# Fitting a minibinder to inositol monophosphatase

How do you grip a protein surface where greasy side chains sit among charges and exposed backbone? A binder has to cover the nonpolar parts while leaving polar groups with partners to replace the water they lose. That is the problem at this site on a Bacteroidota inositol monophosphatase, and our starting point is a 74-residue minibinder with two helices joined by a loop.

Target sequence: MRTDIDYQRIIEKVRDVGTLFLPDFRKKAIPQTPDSFMADLESIEKRSLNALQDRINPIASGIAWIDDNEFDGESQRTPAPITQYWLCDTMDGAVQYIQHLAGWTINLVLIQQGRPHFAVVYDPLQDELFWALEGQGAYLGQTKLELNRKTDPLHMLAVWEYGHQLKTDAHWQTKSEKAFSALLGAFGVVRNYGPHGLQLAYVGAGRIDLFLQVDLDTHNWLAGLLIAQEAGALIFSSDGKPWTWGTPSLLVGTPPAVNTFLTSTNPQL

Starting binder: MKKKRTKEEIKKEIEEANKEFNKKADELYEELLEKYGEEKRYSKEFNEEYREKMLKLLEENVEKIKELNKEAQQ

Every structure here, and every gain, loss or tie, is computed rather than measured. Each candidate adds a few swaps to the parent sequence, the best design up to that point, and is compared with it.

## 1. R41F and L58W

The binder's loop residue Arg41 forms a salt bridge with target Glu146, while Leu58, on helix 2, rests against target Phe236, Val258 and Asn259. Binding is evaluated for R41F with L58W, and the pair is predicted to hurt it badly.

The candidate has no reliable pose. Tryptophan may be too large for the leucine's space, but the removed charge could also matter. The parent sequence stays.

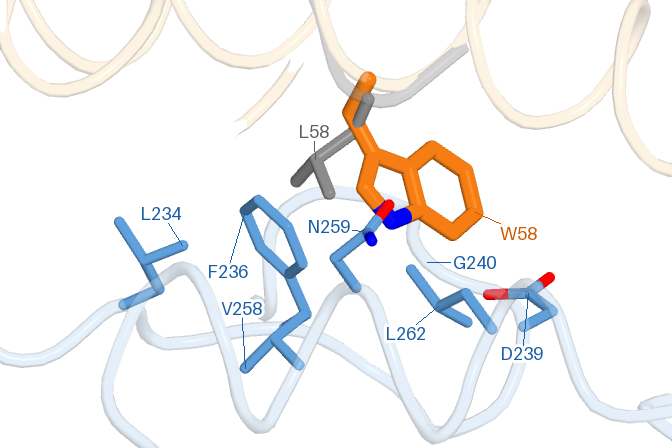
L58W laid onto the earlier pose near Phe236, Val258 and Asn259, with the old side chain gray, the new one orange and target residues blue. The close-ups each come from a single predicted structure, whose polar contacts are dashed; the text goes by what most predictions agree on, which may be fewer bonds.

## 2. D26E and L55T

Asp26, on binder helix 1, pairs with target Arg149, and Leu55, on helix 2, touches target Pro242. If the binder takes on D26E and L55T, its engagement with the target will likely be enhanced.

Both contacts survive. Glutamate may reach the arginine more comfortably, or the smaller, more polar threonine may suit its spot better. Both swaps carry forward.

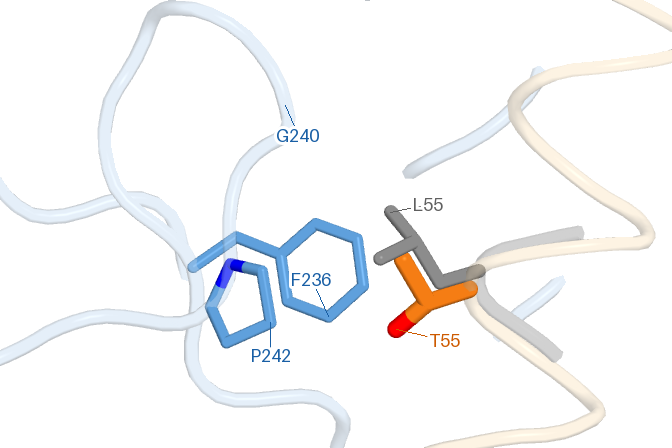
L55T beside target Phe236 and Pro242.

## 3. N22I and V62I

Binder Asn22 lies against target Thr151 and Pro256, and Val62 against target Leu262. With N22I and V62I, the modelled hold on the target is much looser.

The isoleucines touch the same partners, so the contacts don't explain the drop. Neither swap is kept.

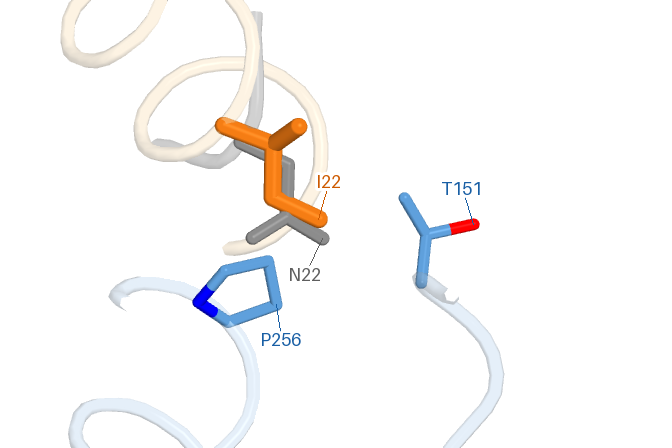
N22I next to target Thr151 and Pro256.

## 4. M54W and N61L

On binder helix 2, Met54 nestles against target Leu234 and Pro255, and Asn61 hydrogen-bonds to target Asn259. M54W with N61L renders the binder far less potent at binding, by prediction.

No trustworthy pose emerges. A rigid ring may not fit where flexible methionine does, and leucine cannot supply the hydrogen bond. We keep the parent sequence.

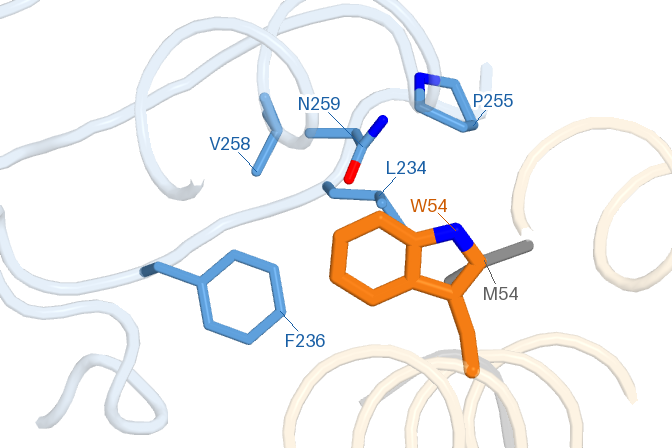
M54W among target Leu234, Phe236 and Pro255.

## 5. N18D, E30R and R41V

Binder Asn18 hydrogen-bonds to target Asn259. Glu30 only grazes target Arg149, and Arg41 now just brushes target Gly232. For N18D, E30R and R41V together, predicted binding goes down.

Asp18 keeps the hydrogen bond, and Val41 skims target Lys144. Arg30 brings a positive charge close to Arg149, so repulsion is a plausible cause, though other contacts also rearrange. All three swaps are dropped.

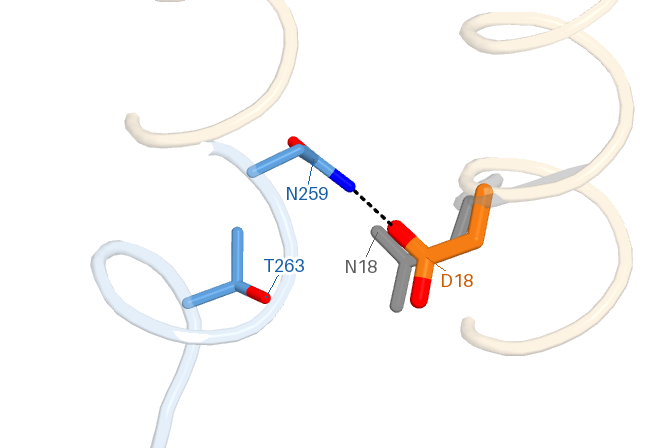
N18D near target Asn259 and Thr263.

## 6. I65V and N69K

Toward the end of binder helix 2, Ile65 sits on target Thr263, which Asn69 hardly reaches. In the I65V and N69K variant, the computed bond with the target is stronger than in the parent sequence.

Val65 keeps its contact, and Lys69 hydrogen-bonds to the Thr263 backbone. Binder Thr55 also gains Phe236, while Leu58 trades Val258 for Leu262. The new hydrogen bond or a better seating of the helix could be responsible. Both swaps carry forward.

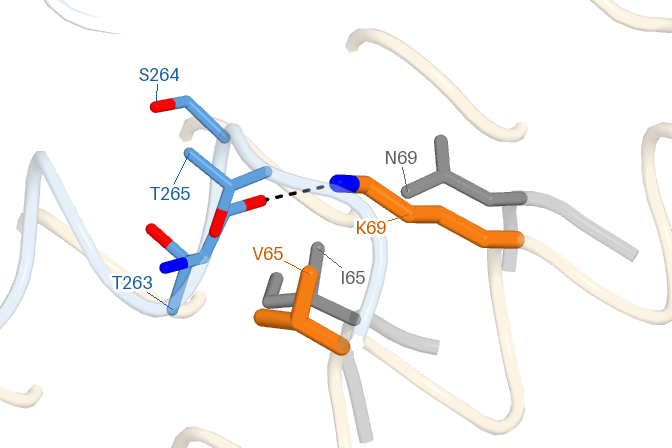
N69K and I65V beside target Thr263, Ser264 and Thr265.

## 7. E26D and K69N

Binder Glu26 bridges to target Arg149, and Lys69 bonds to the target's Thr263 backbone. Binding is evaluated for the reversions E26D and K69N, which together are predicted neither to help nor to hurt.

Both interactions fade to glancing contacts, so neither seems essential. That hints that L55T and I65V contribute to the earlier gains, though neither is tested alone. The parent sequence keeps Glu26 and Lys69.

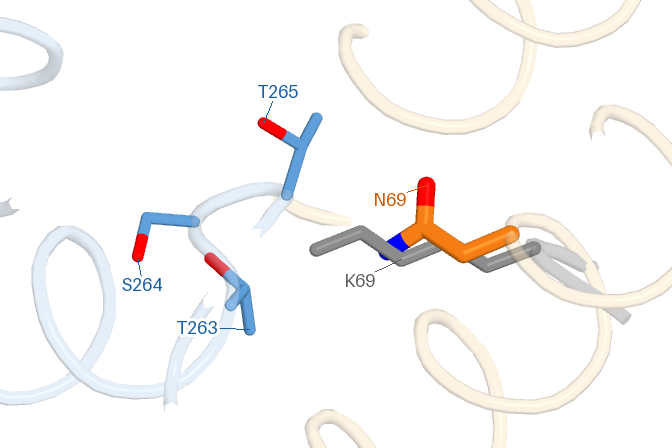
K69N near target Thr263 and Thr265.

## 8. Y42N and L58W

Tyr42, in the binder loop, lies against target Gly137, Lys144 and Ala231 and hydrogen-bonds to the Ala231 backbone. Binder Leu58 meets target Phe236, Asn259 and Leu262. If the binder takes on Y42N and L58W, its engagement will likely be severely impaired.

The pose is again uncertain. L58W is common to this candidate and the first, which makes crowding at 58 the leading suspect. Both swaps are discarded.

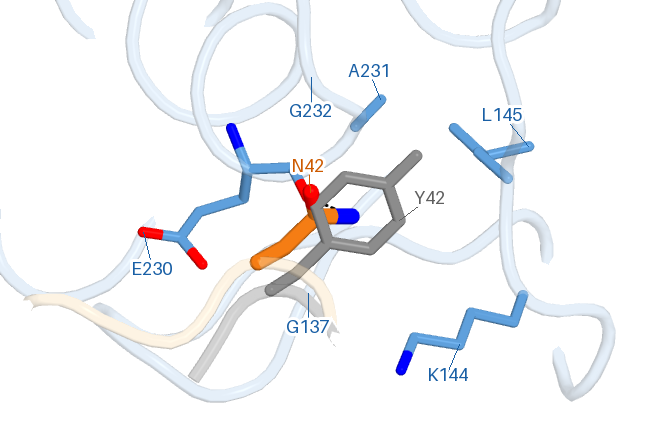
Y42N near target Gly137, Lys144 and Ala231.

## 9. Y42S and N47L

Binder Tyr42 has those same contacts, while Asn47, on helix 2, is only lightly in touch with target Glu230. With Y42S and N47L, the predicted hold is neither tighter nor looser.

Ser42 hydrogen-bonds to target Lys144, and Leu47 leans on Glu230. The aromatic ring appears dispensable, perhaps because the new contacts compensate. The parent sequence is unchanged.

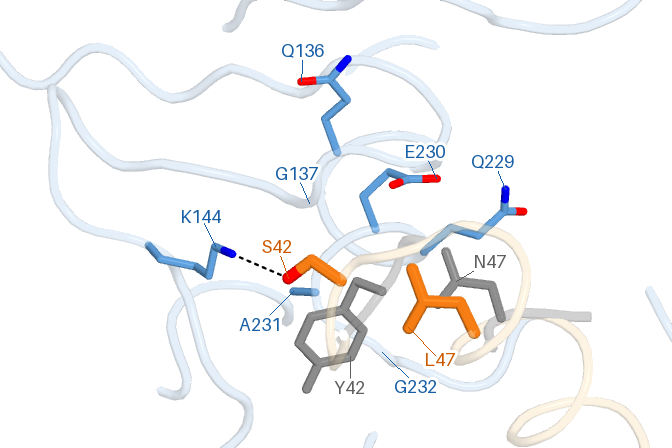
Y42S and N47L near target Lys144 and Glu230.

## 10. F21Y, S43F and V65P

Binder Phe21, on helix 1, covers target Pro255 and Asn259. Loop residue Ser43 grazes target Gly135, and Val65 rests on target Thr263. F21Y, S43F and V65P are expected to render the binder much less potent at binding.

Tyr21 adds a hydrogen bond to the Pro255 backbone, Phe43 meets Gln136, and Pro65 still touches Thr263, but Lys69 loses its backbone bond. Proline lacks the amide hydrogen a helix relies on, so distortion of helix 2 may outweigh the added contacts. Nothing carries forward.

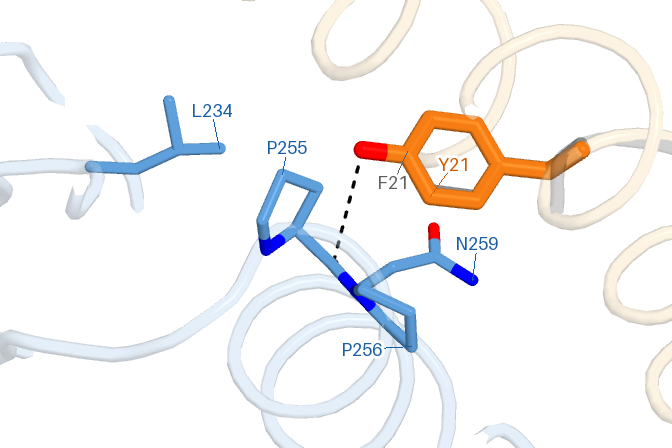
F21Y beside target Pro255 and Asn259.

## 11. N22L and E26Y

Binder Asn22 touches target Thr151 and Pro256, and Glu26 pairs with target Arg149. For N22L with E26Y, modelled binding goes down sharply.

Leu22 keeps the same neighbors, while Tyr26 scarcely reaches Arg149. Losing that bridge is tolerated in candidate 7, so suspicion falls on the bulky ring or on position 22, where a hydrophobic swap again accompanies a large drop. The parent sequence stands.

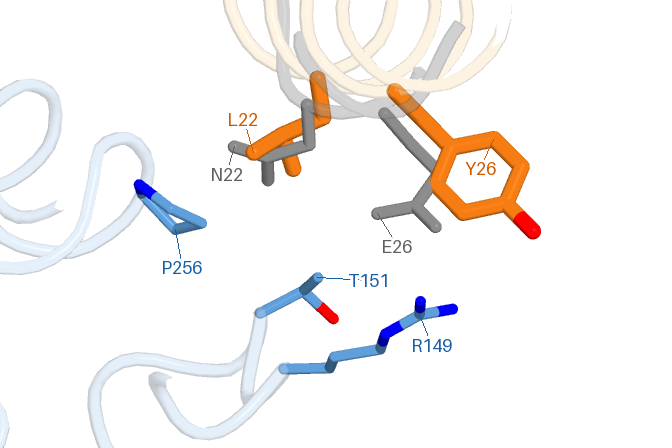
N22L and E26Y near target Arg149, Thr151 and Pro256.

## 12. F21L, E26L and V65E

Binder Phe21 contacts target Pro255 and Asn259, Glu26 pairs with target Arg149, and Val65 meets target Thr263. In the F21L, E26L and V65E variant, the predicted bond is far weaker than in the parent sequence.

The binder docks differently, with Leu21 on Leu234, Leu26 on Pro242 and Glu65 bridging to Arg149. Removing the ring and relocating the acid may undermine the original arrangement. These swaps are set aside.

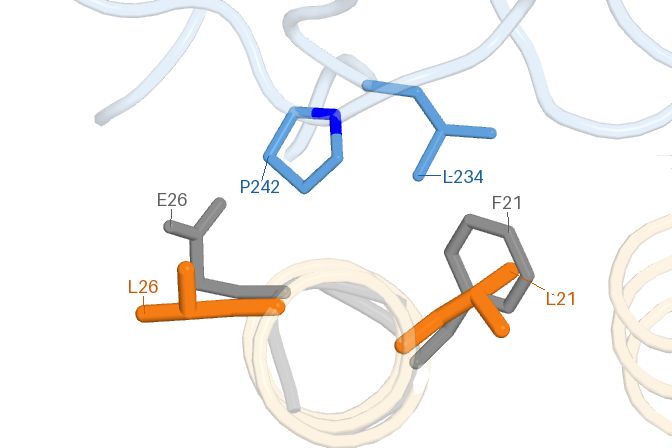
F21L and E26L near target Leu234 and Pro242, with the old binder laid onto the new pose.

## 13. E30Q, Y42S and E63Q

Binder Glu30 and Glu63 have no lasting contact with the target, while Tyr42 sits against target Gly137, Lys144 and Ala231. Binding is evaluated for E30Q, Y42S and E63Q, and the set is predicted to help.

Gln30 brushes Arg149, and Gln63 stays clear of the target. Ser42 makes a backbone-to-backbone hydrogen bond with Gln136 and also bonds to the Glu230 backbone. Binder Arg41 gains contacts with Lys144 and the Leu145 backbone, and Asn47 bonds to Glu230.

A smaller residue may let the loop settle closer. However, Y42S only ties when paired with N47L, so keeping Asn47 or removing the two negative charges may matter too. All three swaps carry forward.

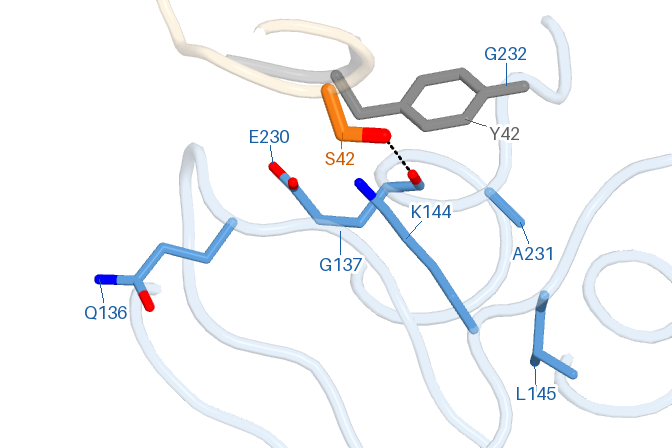
Y42S among target Gln136, Lys144 and Glu230.

## 14. F21M and L58E

Binder Phe21 lies on target Pro255 and Asn259, and Leu58 on target Phe236, Asn259 and Leu262. If the binder takes on F21M and L58E, its engagement will likely be greatly impaired.

The pose shifts, Met21 and Glu58 make only faint contact, and the loop loses hydrogen bonds. A charge probably suits this largely nonpolar patch poorly, and methionine cannot reproduce a flat ring. Neither swap is kept.

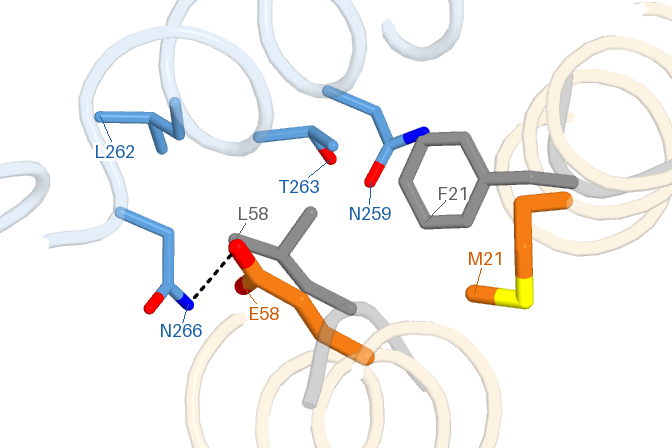
L58E and F21M near target Asn259 and Leu262, with the old binder laid onto the new pose.

## What this target wants

Candidate 13 is the best design, with a confidently modelled interface and far better predicted binding than the start. It carries D26E, E30Q, Y42S, L55T, E63Q, I65V and N69K.

Final binder: MKKKRTKEEIKKEIEEANKEFNKKAEELYQELLEKYGEEKRSSKEFNEEYREKMTKLLEENVQKVKELKKEAQQ

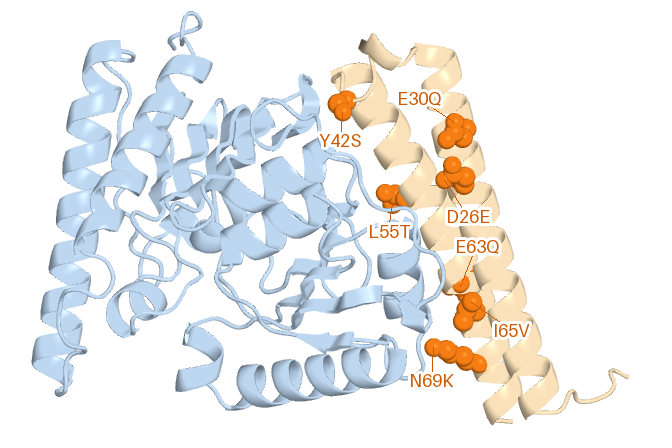
The final complex, with the target pale blue, the binder pale orange and the changed side chains as orange spheres.

Since swaps always come in groups, advice on any one position is an inference. The predictions favor a nonpolar core of binder Phe21, Met54, Leu58 and Val62 over target Leu234, Phe236, Pro255 and Leu262, flanked by modest side chains, Thr55 and Val65.

Around that core, they favor polar partners. Binder Asn18 and Asn61 hydrogen-bond to target Asn259, Asn22 sits by Thr151 and Pro256, and Asn47 bonds to Glu230. In the loop, Arg41 and a small Ser42 engage the target's backbone. Glu26 against Arg149 and Lys69 against the Thr263 backbone fit well but appear optional.

The predictions argue against tryptophan at 54 or 58, a charge at 58, replacing Phe21, hydrophobic swaps at 22, proline within helix 2 and a positive charge facing Arg149.